# Substitutions in a minibinder against a Paenibacillus protein

The target is Group-specific protein from Paenibacillus.

Target sequence: MFRNFILCNFIPMTPNYLIYVKGLYDNAYNGSRKFPDICLDRDGLLSLDGFQTRFEELWHSYCSEHPTYERDYQFESHYNQLFTPDELGQACQEASWRLFLSWWWQGQIGGKAMLERVSDLYIEEIWRGLDKQLSSLPKVRDSVRYEIIMIYDRPFSHLPMNFGTFHFQTLDALMPVFKKDEIVATILTNIRSSEP

Starting binder sequence: MRIKVELEERDDDDDDDALEALLAILRAFFPDKDDDELLPLLSDYDDDDEGVRIYRHRVYISEEGKRYKYLLEIDYFDDD

Here is the predicted structure of the unmutated complex.
């Protein structure tokens, strides 16, 4: 048994903004009608391959340490890497950021509020399932902090979403069907793989 | 920065035990800060002064077999 076990959700801007920009690129290059259905000027956009490379670099960098509020804030200075390194790219990045924030903070129906509401519906059931399982484990650590990091959609499919002290949780795994046992198993697997 | 807290559920009525659970959470969130740096940042959850970036957490802790549920909100302001 752990001395203490801390489970919390975290709803960051950085991974959700990256996914938002991916949606903008999909709309601009592939004619996607998916959210966010907004057309930016392509002159400030990287090529699709270039964008994917920058996205992957930022994703891996963000995930190289346990996500914190400070890291989420620090990453804002890197968002321009998702666009061309000129005045058009800077304008596209600034526009995408304003559009993202407008949606993210939109009262009770914005991205942050939606992710919080979904997380609040299910995190207590996940905790009860975890607590039951943890009581049967041998003592292997003094303390554990584990975070469920909420994102509204998936990144590129090959990118990692599971780590030792956190994982990314999408809406589709919580709605319309709550996959409590699967999520509990994921947390336990991640914790065990991070043991010395 | 402000750290807004509310104890939503607790296994016992001992306020010292609840405080120890909160301190364990805060130390886990802010490993580079000691208690003297953390305690002045605390305020009631119903504080009206809302930040420009807000990180809200539902936090569950099991400490020595006792369970606590906290609402924790970290608010950043324009001058942060």
């Amino acid at each position: 048994m752990f001395r203490n076990f801390i489970l919390c959700n975290f709803i960051p801007m950085t991974p959700n903004y990256l996914i938002y920009v991916k949606g903008l690129y999909d709309n601009a290059y592939n004619g996607s009608r998916k959210f966010p259905d907004i057309c930016l000027d392509r002159d400030g956009l990287l090529s699709l391959d270039g964008f994917q490379t920058r996205f992957e670099e930022l994703w891996h960098s963000y995930c190289s340490e346990h996500p914190t509020y400070e890291r989420d804030y620090q990453f804002e200075s890197h968002y321009n890497q998702l666009f061309t390194p000129d005045e058009l790219g800077q304008a596209c990045q600034e526009a995408s950021w304003r559009l993202f924030l407008s949606w993210w903070w939109q009262g009770q129906i914005g991205g942050k509020a939606m992710l919080e509401r979904v997380s609040d519906l299910y995190i207590e059931e996940i905790w009860r399932g975890l607590d039951k399982q943890l009581s049967s484990l041998p003592k292997v650590r003094d303390s554990v902090r584990y975070e469920i990091i909420m994102i509204y959609d998936r990144p590129f499919s090959h990118l990692p979403m599971n780590f030792g002290t956190f994982h990314f949780q999408t809406l589709d795994a919580l709605m319309p069907v709550f996959k409590k046992d699967e999520i509990v198993a994921t947390i336990l697997t991640n914790i065990r793989s991070s043991e010395p | 920065m402000r750290i807004k807290v509310e104890l939503e559920e607790r296994d016992d009525d001992d306020d010292d035990d609840a405080l120890e659970a909160l301190l364990a959470i805060l130390r886990a969130f802010f490993p580079d800060k000691d208690d003297d740096e953390l305690l002045p940042l605390l305020s009631d959850y119903d504080d009206d002064d809302e930040g420009v970036r807000i990180y809200r957490h539902r936090v569950y802790i099991s400490e020595e077999g006792k369970r606590y549920k906290y609402l924790l909100e970290i608010d950043y302001f324009d001058d942060d």

Every structure here, and every gain, loss or lack of change, is estimated by computation rather than measured.

## 1. R58K

With the starting binder as the baseline, what does R58K in strand 3 do?

The mutant ranks far worse. R58 lies against target D120, forms a salt bridge with it, and makes a backbone hydrogen bond with target N9. The lysine version cannot be placed reliably on the target. Since the charge is kept, arginine's broad, flat guanidinium group may be what matters.

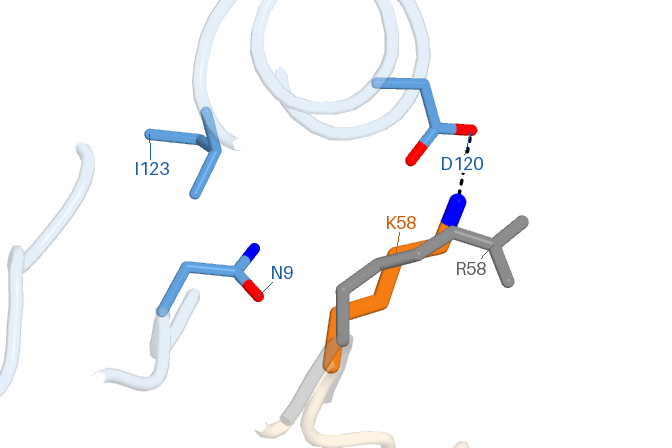
R58K, with the old side chain in gray, the new one in orange, and target N9, D120 and I123 in blue. Throughout, dashed lines are the polar contacts of just the one model drawn; the description keeps to bonds found in a majority of the models.

## 2. F30Y

What follows when F30Y adds a hydroxyl to a binder loop?

The design ranks far worse than the baseline. F30 rests against target Y69, whereas the mutant has no dependable predicted complex. The hydroxyl may crowd this spot or lack a hydrogen-bond partner.

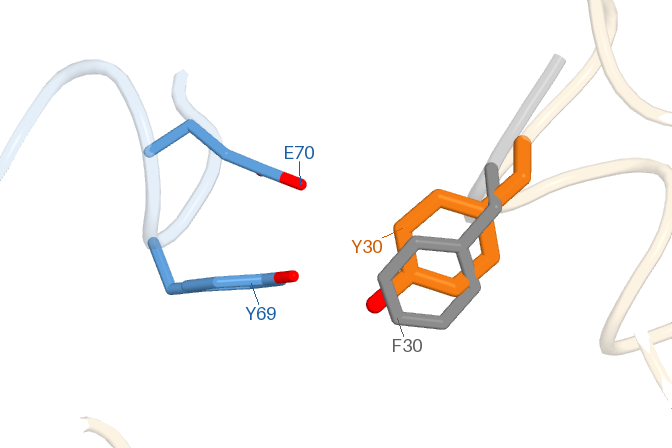
F30Y beside target Y69 and E70.

## 3. Y76E

How does the binder fare with Y76E in strand 4?

It ranks far worse. Y76 also leans on target Y69, and with glutamate the binder's placement becomes uncertain. A charged carboxylate is costly to remove from water and probably suits this aromatic surface poorly.

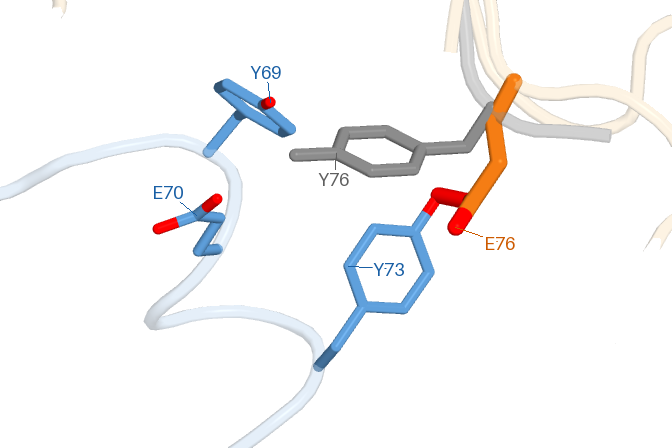
Y76E with target Y69, E70 and Y73.

## 4. A24G

What is the effect of A24G, which removes a methyl group from helix 1?

A far worse ranking results. A24 only grazes target N4 and I6, so its contacts hardly explain why the mutant lacks a reliable docking position. Glycine's flexibility may destabilize the helix, which also presents binder A28 and F29 to target R145.

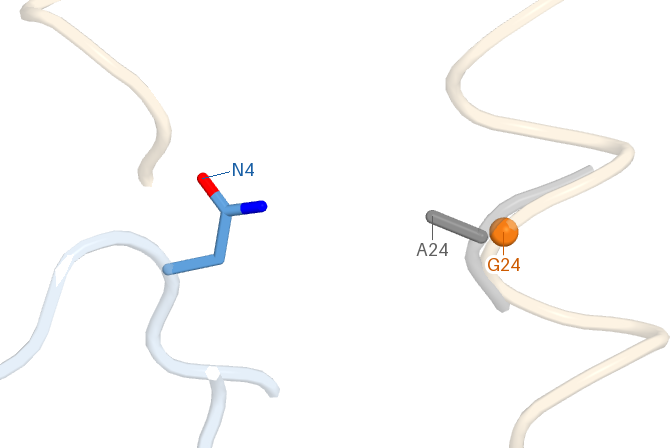
A24G near target N4.

## 5. R67G

Where does R67G, in strand 4, stand against the baseline?

This substitution ranks far worse. R67 forms a salt bridge with target D131, which glycine cannot supply, and no trustworthy complex emerges. Both the missing charge pair and a floppier strand could contribute.

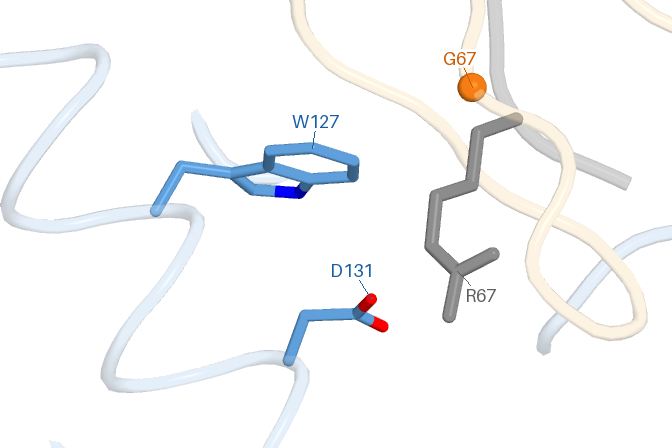
R67G with target W127 and D131.

## 6. I61V

What happens when I61V shortens a strand 3 side chain by one carbon?

The mutant ranks worse. Isoleucine and valine both touch target I6, so no lost partner accounts for the difference. Valine keeps the branching that suits a strand but may fill the space less completely.

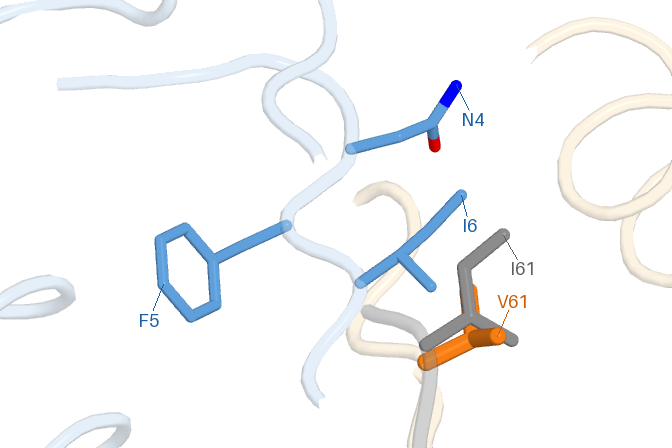
I61V alongside target N4, F5 and I6.

## 7. M1L

How does M1L, at the binder's N-terminus, compare?

Leucine ranks worse than methionine. Binder M1 lies against target Y69, while L1 keeps no consistent contact with the target. Both are hydrophobic, so methionine's longer, unbranched chain probably provides the reach.

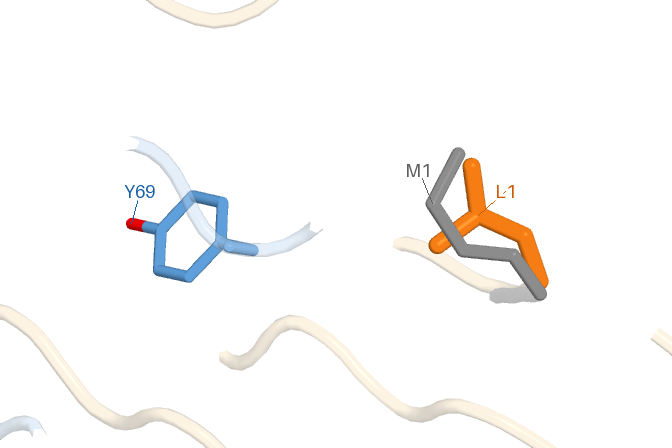
Binder M1L near target Y69.

## 8. M1G

What about M1G, which removes that side chain altogether?

It too ranks worse than the baseline. Glycine has nothing to lay against target Y69, and the modelled arrangement is uncertain. Together with the leucine result, this suggests that methionine's contact is useful.

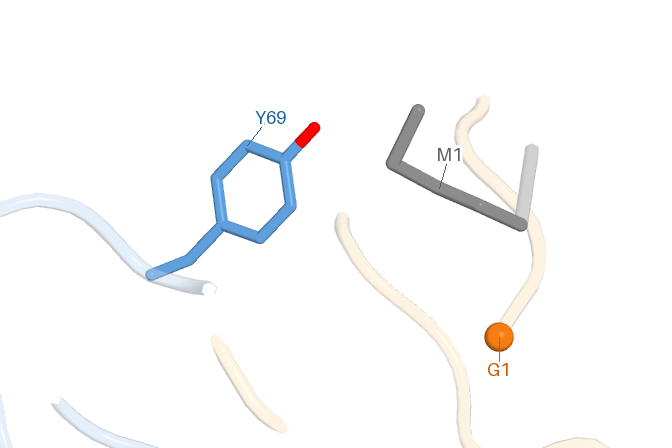
Binder M1G near target Y69.

## 9. V59L

What does V59L, in the middle of strand 3, change?

The ranking becomes far worse. V59 sits against target C8, between binder residues that hydrogen-bond to the target's strand, and the mutant finds no convincing position. Leucine is larger and branches farther from the backbone, so it may push the paired strands out of alignment.

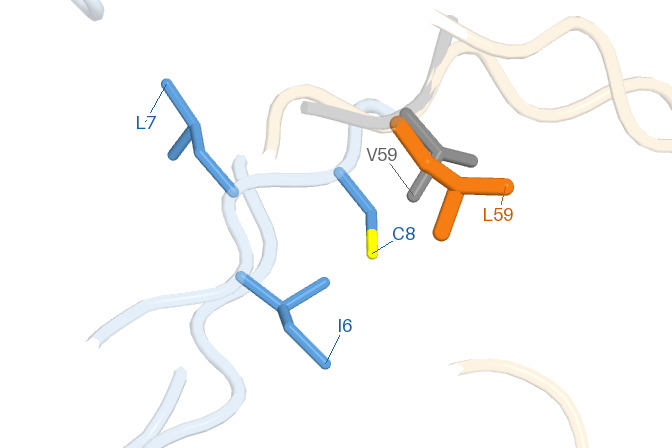
V59L alongside target I6, L7 and C8.

## 10. S62N

How does the design respond to S62N, farther along strand 3?

It ranks far better and becomes the new baseline. Like serine, N62 shares a main-chain hydrogen bond with target F5 and rests on target W127, but it adds a hydrogen bond to target D131. The longer amide side chain apparently reaches a partner that the hydroxyl misses.

Elsewhere, binder E63 gains a hydrogen bond to target N4 and binder E64 settles against target R3, while binder R58 loses its close packing with target D120. The benefit may therefore reflect a better fit around this whole end of the strand.

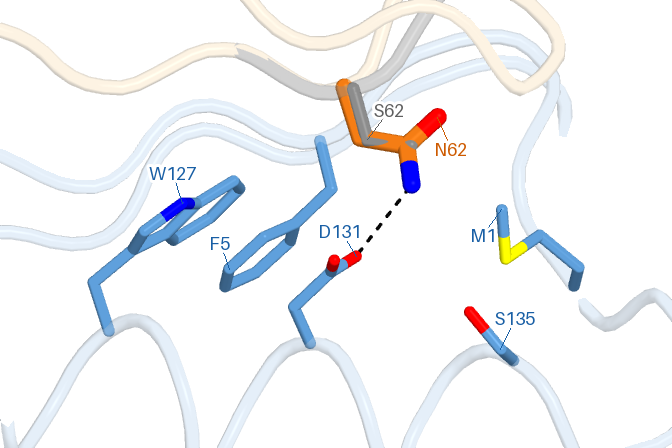
S62N with target F5, W127, D131 and S135.

## 11. H57W

With S62N in place, what comes of H57W in strand 3?

The mutant ranks far worse. In this baseline, H57 touches target C8, N9 and Y69, hydrogen-bonding to Y69 and to the backbone of N9. With tryptophan, the complex cannot be modelled with confidence. Its double ring is probably too bulky to reproduce those polar contacts.

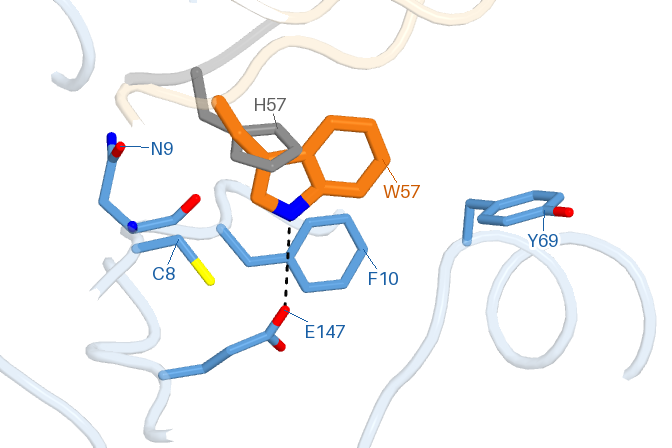
H57W among target C8, N9, F10, Y69 and E147.

## 12. E64S

How does E64S, in the loop after strand 3, affect the design?

Serine ranks worse here. It preserves the main-chain hydrogen bond to target R3 but gives up glutamate's packing and salt bridge with that residue. Binder R56 and R58 gain packing against target E116 and D120, respectively, which seemingly does not compensate.

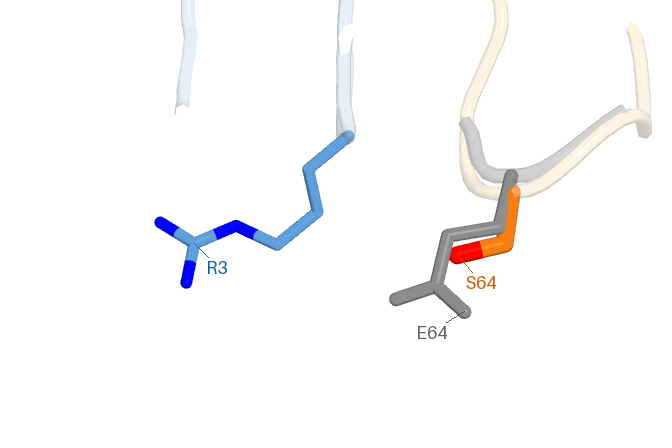
E64S beside target R3.

## 13. R67Y

What happens when R67Y puts an aromatic ring on strand 4?

The result ranks worse than the baseline. The salt bridge to target D131 disappears, and tyrosine merely brushes target W127 and R128. Binder E64 also loses its main-chain bond and packing with target R3 and meets target F2 instead, while binder R58 regains packing with target D120. As with glycine, the missing positive charge is a plausible cause.

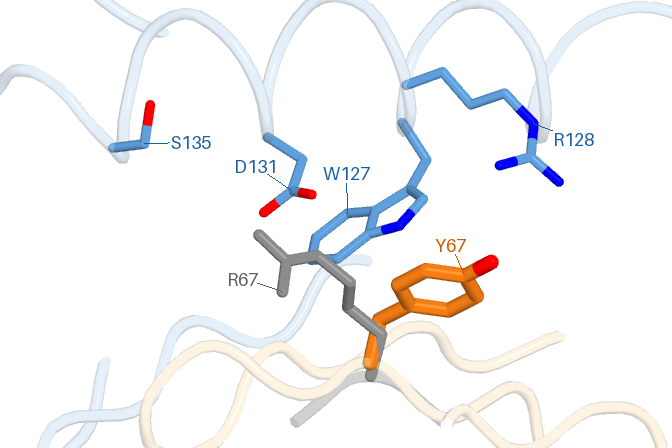
R67Y with target W127, R128, D131 and S135.

## 14. I74Y

Where does I74Y, also in strand 4, leave the binder?

It ranks far worse. I74 nestles against target Y69, and the tyrosine mutant has no well-defined placement. A long ring with a polar tip may not fit where a compact aliphatic group does.

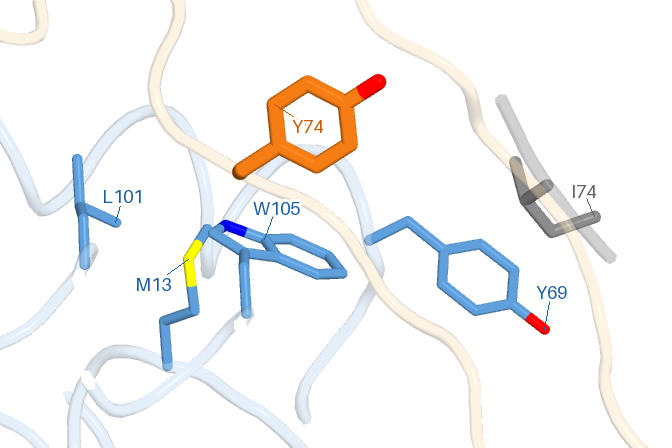
I74Y laid onto the earlier design's pose, with target M13, Y69, L101 and W105.

## 15. Y76V

What does Y76V, in strand 4, do to the ranking?

The mutant ranks better and is carried forward. Tyrosine contacts target Y69, whereas valine contacts both Y69 and Y73. Given the glutamate result, this site seems to prefer a compact nonpolar group, and valine also suits a strand.

Binder R58 gains a main-chain hydrogen bond with target N9 and packing with target D120, and binder R67 gains a hydrogen bond to target S135. In exchange, binder F30 leaves target Y69 and binder E63 loses its hydrogen bond to target N4, so a wider adjustment may contribute.

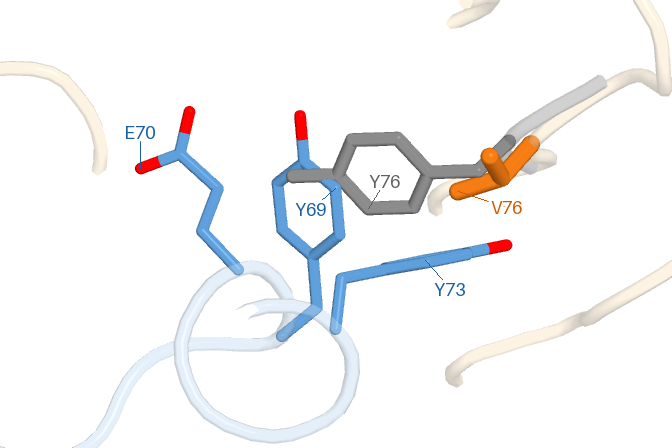
Y76V with target Y69, E70 and Y73.

## The resulting design and the target's preferences

The best design overall is S62N+Y76V, which ranks far better than the start and has a confidently predicted interface.

Final sequence: MRIKVELEERDDDDDDDALEALLAILRAFFPDKDDDELLPLLSDYDDDDEGVRIYRHRVYINEEGKRYKYLLEIDVFDDD

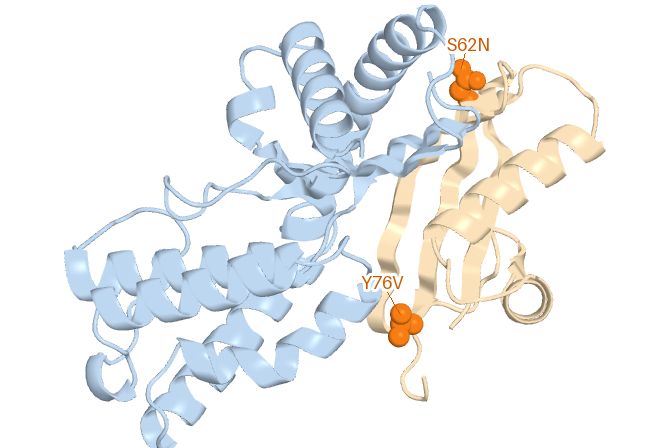
The whole final complex, with the target in pale blue, the binder in pale orange, and the S62N+Y76V side chains as orange spheres.

The predictions favor a binder whose strand 3 pairs with the target's backbone, joining binder positions 58, 60 and 62 to target N9, L7 and F5. Along it, they prefer histidine at 57, arginine at 58, valine at 59, isoleucine at 61 and asparagine at 62 over the alternatives tried. Binder Y60, left untested, lies against target I123, E124 and W127.

They also favor complementary charges, with binder R58 facing target D120, binder R67 facing target D131, and binder E64 facing target R3. Around target Y69 and Y73, the preferred binder side chains are nonpolar: methionine at 1, isoleucine at 74 and valine at 76.

For predicted binding, the changes to avoid are extra bulk at binder positions 57, 59 or 74, a hydroxyl on F30, a negative charge at 76, shorter side chains at 1 or 61, glycine at 24, and loss of the salt bridges at 64 or 67.